The target is the MGS-like domain of the carbamoyl phosphate synthase large chain from Macrococcus caseolyticus. Its binding site runs from a helix rich in charged residues, across a loop, to a largely hydrophobic helical surface. The binder is a 63-residue minibinder with two helices.

Target sequence: LQVKDHGTVLITVADKDKAEALGLAKRFHEVGYRIMATSGTAKLLKENDIPVVEVSKIGNEFNLLDVIRDGHVQIVINTMTKGKQIERDGFQIRRDSVDNGVPCLTSLDTARALLEVIESMTFNMNQM

Starting binder sequence: MSRREAVARAVRAALEEFVEETREERDEARRRGEDPGIDEQDYPSVDRVLAERLRSIARRAAQ

In silico complex, binder last:
Amino acid sequence: LQVKDHGTVLITVADKDKAEALGLAKRFHEVGYRIMATSGTAKLLKENDIPVVEVSKIGNEFNLLDVIRDGHVQIVINTMTKGKQIERDGFQIRRDSVDNGVPCLTSLDTARALLEVIESMTFNMNQM
Amino acid sequence: MSRREAVARAVRAALEEFVEETREERDEARRRGEDPGIDEQDYPSVDRVLAERLRSIARRAAQ
């Protein structure tokens, strides 16, 4: 079942974005996506009863780059390209995503735009 | 093809185009000798184009 049709979204976002990302993650879950996230984001999702698979940060075995490279992830949301987060990690994530044909959204506004369309398809459109 | 299927196909195409545009942006920076990692502060244009395409898809689907 592609609830399954949409697959898995990997969420790794800067601290300032975590509250907004929580709302987006809830919406992704409601339309049938499985969610993977790094530890801080995963903790927040668990605290809010959103099912999530925690993945390790870069530098650990079986980290988020491994899940991208292995084809487990269909969409990456990564806002770690600015601010006090390490830009090197953010660029590695973006590079590996592109190399593996995985869209890497670097803006929560873009993720929201994607959700709006998916929600329209999932919950019926008046013009369908 | 149903309207739902047409919208799904349009979304998939937009995401595929986005991946290719991201790849081309990276390849162009490399050809110019730029390291896109260290001083690459704002790359909103590719994301913004995708967001606009997605919203356009949503608007047409609602009409």

All structures and outcomes here are a model's predictions, plausible but untested by experiment. Each candidate is made from, and compared with, the best design so far, called the parent sequence.

The first candidate carries R26→Q in binder helix 1, and predicted affinity rises. The arginine only brushes target R94 and R95; the glutamine does likewise and also grazes target V98, against which binder V19 now packs. The likely benefit is the removal of a positive charge beside two target arginines. Q26 enters the parent sequence.

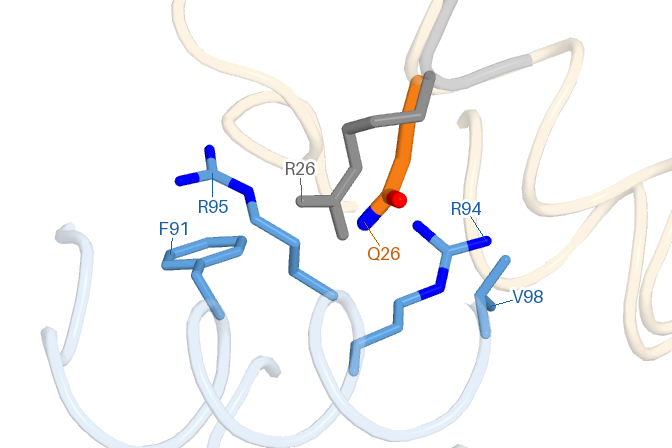
R26→Q near target R94, R95 and V98, with the old side chain in gray, the new one in orange and target residues in blue. Here and below, any dashes link polar atoms that lie close in one sampled model; the text follows the consensus of the predictions, so the two can differ.

Combining F18→M and R23→Q in helix 1 with E40→L in helix 2 is expected to hurt badly. Binder F18 lies across target P103, C104 and L105, whereas methionine reaches only L105. Binder Q23 preserves the hydrogen bond to the backbone of target V98, but L40 gives up one to the backbone of target K82. Losing the broad aromatic ring is a plausible cause, though it is not tested alone.

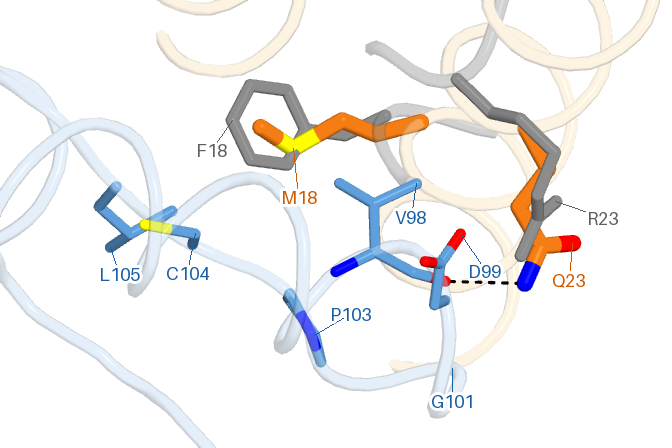
F18→M and R23→Q beside target V98, P103, C104 and L105.

With P36→R and D47→E, both in helix 2, predicted affinity holds about level. Binder R36 rests on target F91, which proline only skims. The longer E47 retains hydrogen bonds to target T106 and S107 and adds packing on L105 and T110. Losses elsewhere, including the contact of binder F18 with target L105, may offset these gains. Neither change is adopted here.

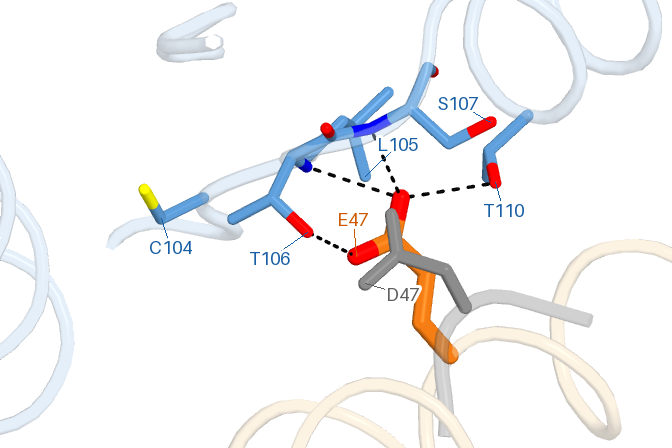
D47→E with target L105, T106, S107 and T110.

The single change E40→D performs about like the parent sequence in silico. The shorter acid trades a hydrogen bond to the backbone of target K82 for a salt bridge with target R94. One polar interaction appears to be worth roughly the other, and the binder keeps E40.

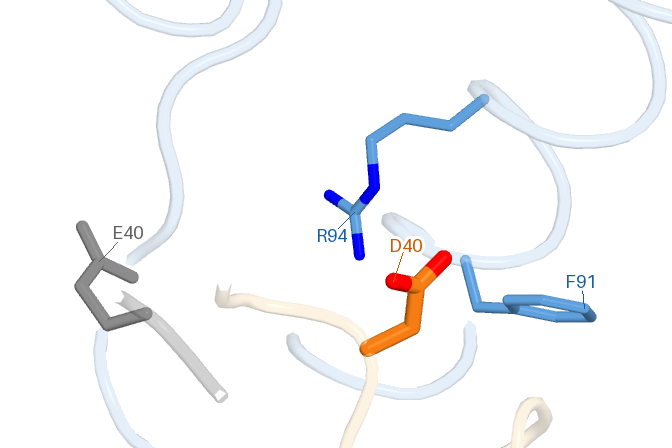
E40→D near target F91 and R94, with the old binder superimposed on the new pose.

A candidate pairing V19→L in helix 1 with E40→D underperforms in silico and is set aside. Leucine keeps contact with target G101 and P103, gains L1 and V102, and leaves V98. Binder D40 now lies against target M80 without bridging to R94. Since E40→D alone is neutral, the cost seems to come from the leucine in this particular combination, although its broader packing does not explain why.

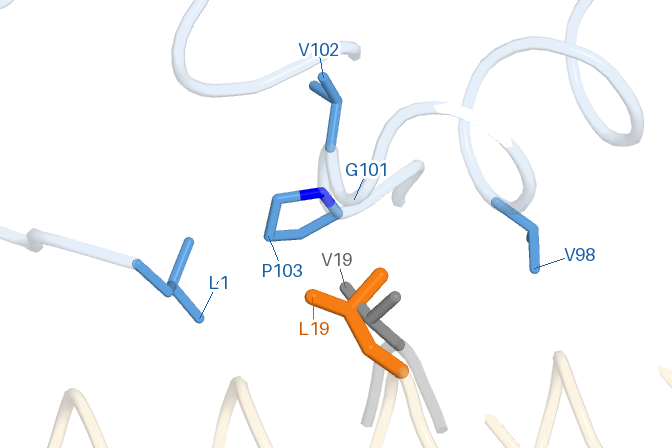
V19→L among target L1, V98, G101, V102 and P103.

When A51→E and L54→H are made together in helix 2, predicted affinity falls steeply. In the parent sequence, A51 sits against target T110, and L54 against target A113 and L114. The candidate cannot be placed reliably on the target, so its contacts are unknown. Burying charged or polar groups means stripping away their water, a cost this mostly nonpolar patch probably cannot repay.

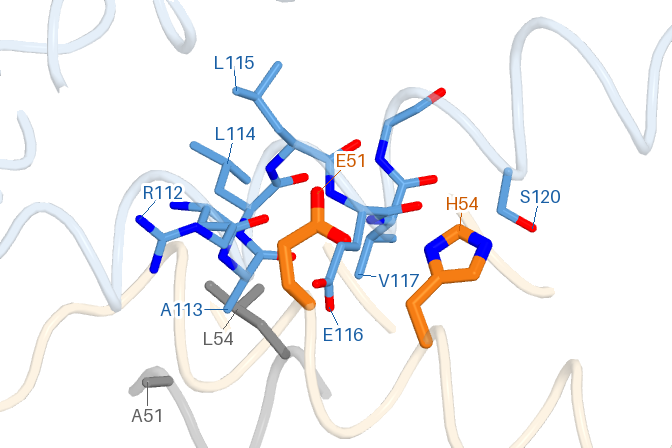
L54→H and A51→E near target A113, L114 and V117, with the candidate superimposed on the earlier design's pose.

The next candidate joins E25→L in helix 1 to D47→E, and it outperforms the parent sequence in silico. Binder position 25 has no lasting contact with the target before or after. E47 again spreads over target L105, T106 and T110, while binder Q26 gains a hydrogen bond to target D99. Because D47→E brings no net gain alongside P36→R, L25 may contribute indirectly, perhaps through helix stability or overall charge. Both changes are carried forward.

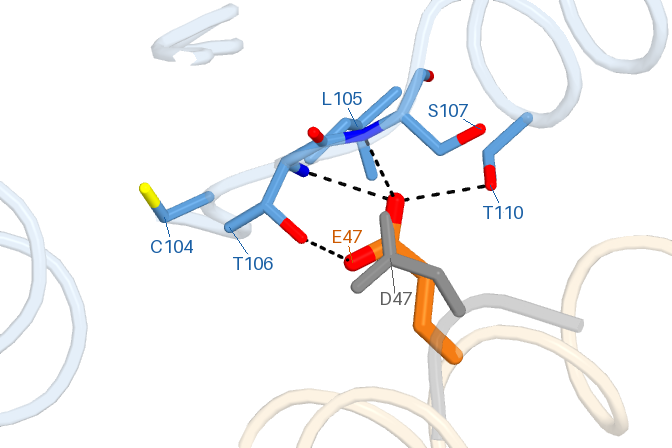
D47→E beside target C104, L105, T106, S107 and T110.

Together, R3→Y and R30→K in helix 1 and E40→L are expected to hurt. Binder Y3 merely grazes target N126, and position 40 has no stable contact in either design. The clearest difference is at binder position 30, where arginine forms a salt bridge with target D99 and lysine does not. Keeping a charge need not keep an interaction, and the shorter reach of lysine may account for the loss.

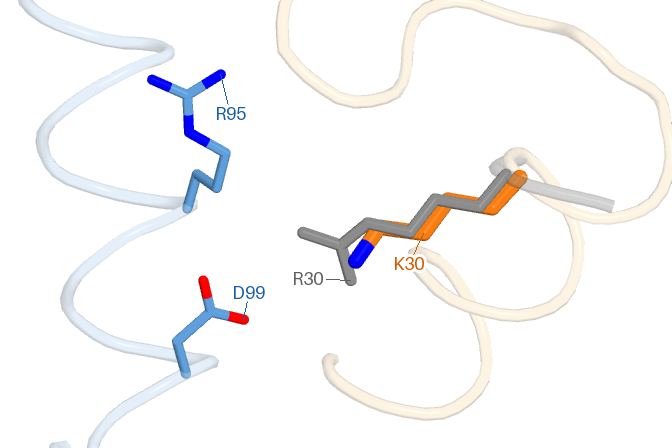
R30→K with target R95 and D99.

Introducing R23→L, Q26→H and P36→E leaves predicted affinity about the same. Binder L23 packs against target V98 in place of hydrogen bonding to its backbone. H26 lies along target R94, R95 and V98 but loses the bond to D99, while binder E36 forms a salt bridge with target R95. These exchanges seem to balance, and the parent sequence stands.

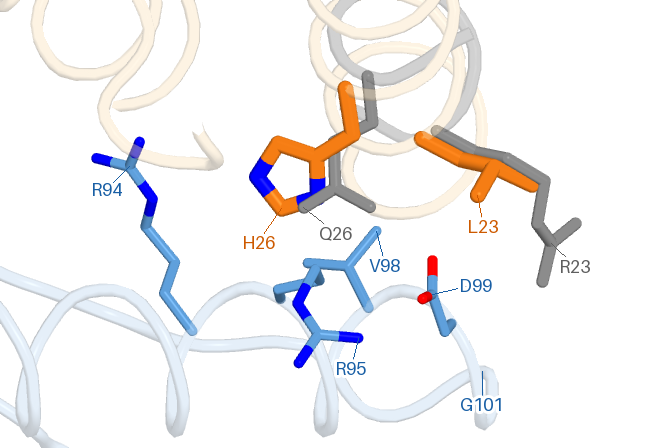
Q26→H and R23→L near target R94, R95, V98 and D99.

With L15→V in helix 1 and R55→Q and I57→L in helix 2, predicted affinity falls. The smaller V15 still touches target P103. Binder Q55, however, loses the salt bridge to target D109 and most of the contact with A113, and binder L57 only skims target V117, where isoleucine packs. The interface appears to loosen in several places, so no one change can be blamed.

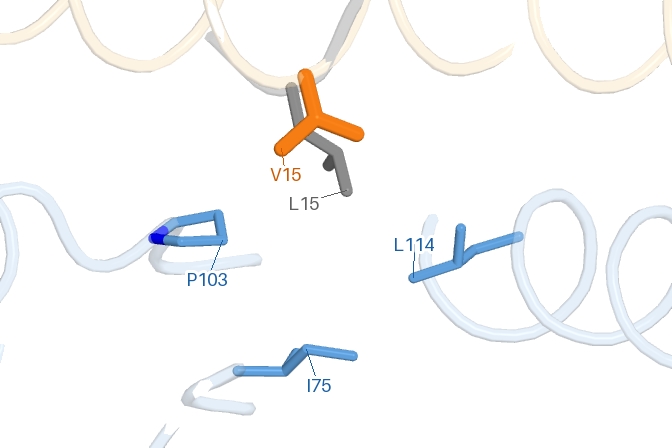
L15→V among target I75, P103 and L114.

Near the start of helix 1, R4→Y is expected neither to help nor to hurt. Arginine lies against target M121 and hydrogen bonds to its backbone; tyrosine gives up that bond but covers both M121 and M125. Aromatic rings pair well with methionine, which may make up the difference. The binder retains R4.

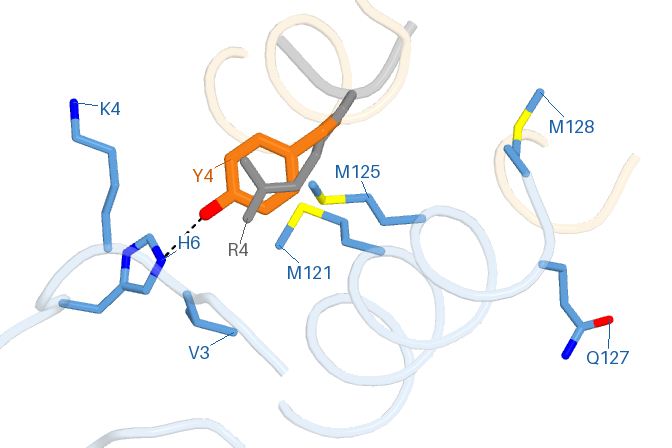
R4→Y beside target M121 and M125.

A candidate bearing G37→S and L54→E in helix 2 underperforms severely in silico. In the parent sequence, the G37 backbone hydrogen bonds to target R94, and L54 nestles among target A113, L114 and V117. No dependable bound arrangement emerges for the candidate. Both candidates with a polar residue at binder position 54 fare very poorly, suggesting a need for a hydrophobic side chain, although each carries a second change.

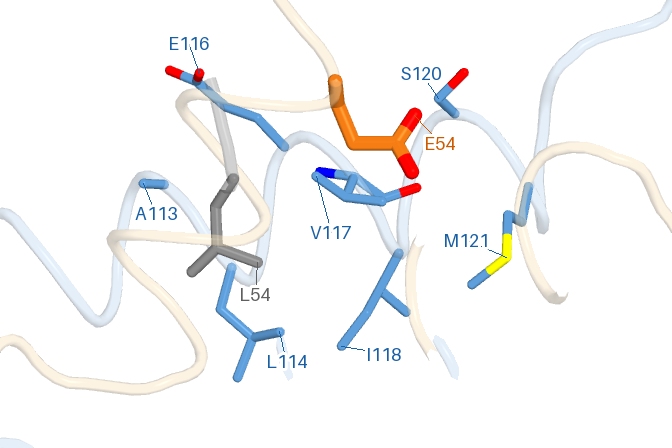
L54→E near target A113, L114, E116 and V117, with the candidate overlaid on the earlier design's pose.

After A8→F in helix 1, predicted affinity scarcely moves. Alanine hardly reaches target M121, whereas the ring packs against both target L1 and M121. Meanwhile, binder R4 loses its own packing on that methionine. The larger side chain may simply take over surface that a neighbor already covers, and it is not kept.

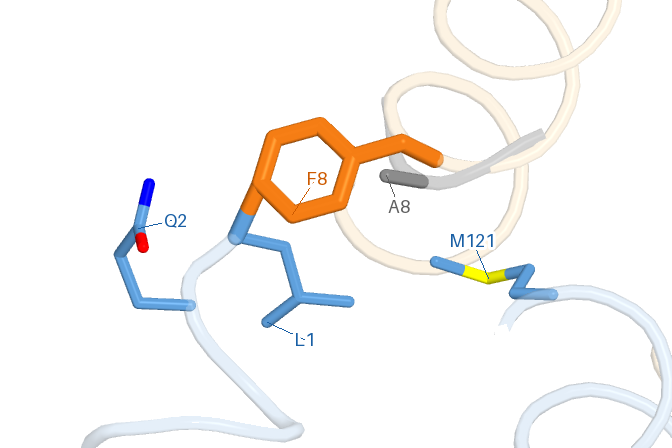
A8→F with target L1, Q2 and M121.

Making F18→A along with Y43→Q and A51→S in helix 2 is expected to hurt. Binder A18 loses all contact with target P103, C104 and L105. Q43 still meets target R94 and picks up M80, but lacks the tyrosine's packing on T106 and its hydrogen bond to the C104 backbone. Binder S51 stays against target T110. Removing two aromatic rings from the target's central loop is the likeliest explanation.

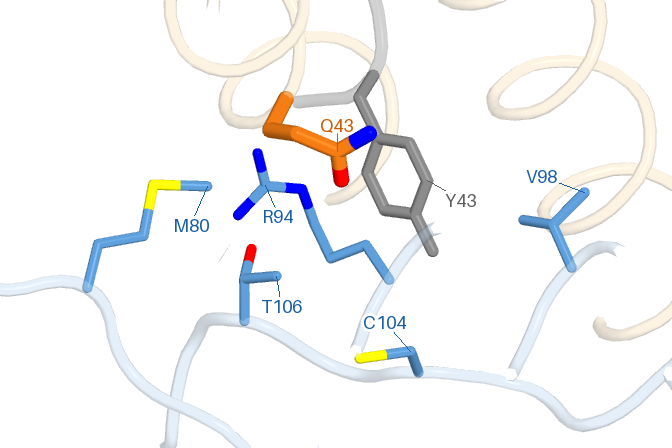
Y43→Q among target M80, R94, C104 and T106.

The pair V19→R and R30→E roughly matches the parent sequence in silico and is not retained. Binder R19 leaves target P103 but hydrogen bonds to the backbones of V98 and D99. Reversing the charge at binder position 30 moves its salt bridge from target D99 to R95. This target helix offers partners of both signs, which may be why the reversal is tolerated.

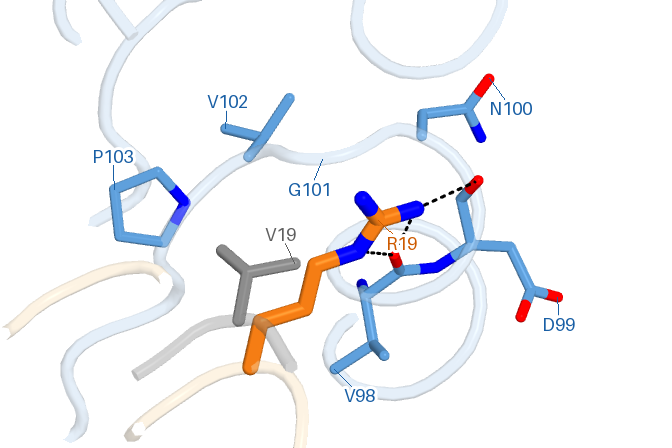
V19→R beside target V98, D99, G101 and P103.

When V11→L in helix 1 accompanies V19→L and P36→R, predicted affinity rises. Binder L11 keeps contact with target V117 and extends to L114. L19 adds target V102 to G101 and P103, and binder R36 rests on target F91, whereas proline lies against R95. Fuller hydrophobic packing is a reasonable explanation. V19→L and P36→R have each appeared without a net benefit, which hints at V11→L, but the backgrounds differ and it is not isolated. All three join the parent sequence.

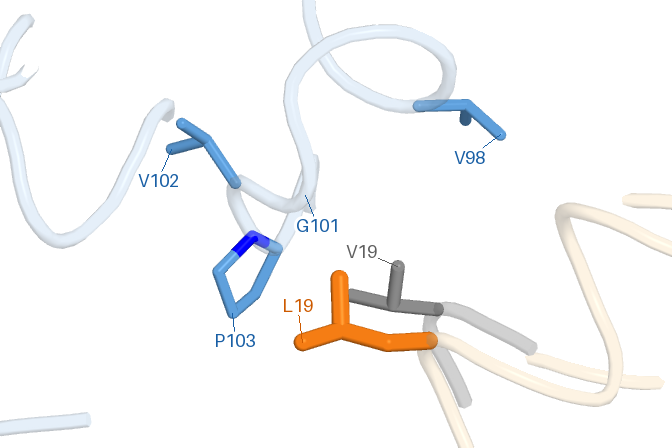
V19→L with target V98, G101, V102 and P103.

Changing helix 2 by D35→G, D39→S and A51→L leaves predicted affinity essentially unchanged. Binder D35 and D39 form salt bridges with target R95 and R94, respectively, and their replacements make no persistent contact. L51 reaches target D109 as well as T110. Either the added packing compensates or those salt bridges contribute little, as is common near solvent. The parent sequence is kept.

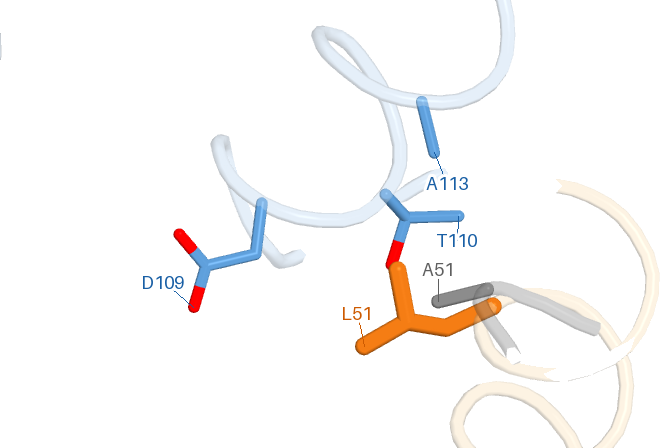
A51→L near target D109, T110 and A113.

The best design overall carries V11→L, V19→L, E25→L, R26→Q, P36→R and D47→E. It far outperforms the starting binder in silico, and its interface is predicted with confidence.

Final binder sequence: MSRREAVARALRAALEEFLEETRELQDEARRRGEDRGIDEQDYPSVERVLAERLRSIARRAAQ

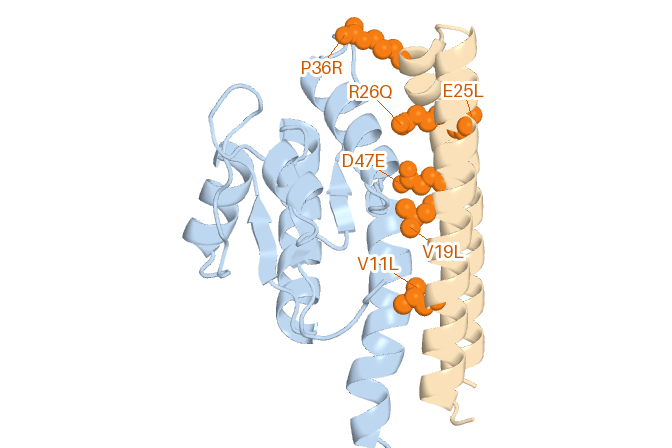
The whole final complex, with the target in pale blue, the binder in pale orange and side chains that differ from the start as orange spheres.

Against this target, the predictions favor a hydrophobic face spanning both binder helices. Leucines at binder positions 11 and 54, supported by I57, cover the patch formed by target A113, L114 and V117. Binder L15, F18 and L19 cover the target loop from G101 to L105. Beside them, the favored side chains both pack and hydrogen bond to the target backbone: tyrosine at binder position 43 for target C104, and glutamate at 47 for target T106 and S107.

At the charged helix, the predictions favor a neutral polar residue at binder position 26 and a residue at 30 able to form a salt bridge with target D99 or R95. Binder positions 4, 8, 35, 36 and 39 appear more permissive. The changes to avoid, all inferred from combinations, are making binder position 54 polar, removing the aromatic rings at 18 and 43, and loosening the contacts at 55 and 57. An acid at 51 is also suspect, while alanine or leucine there appears to sit comfortably against target T110.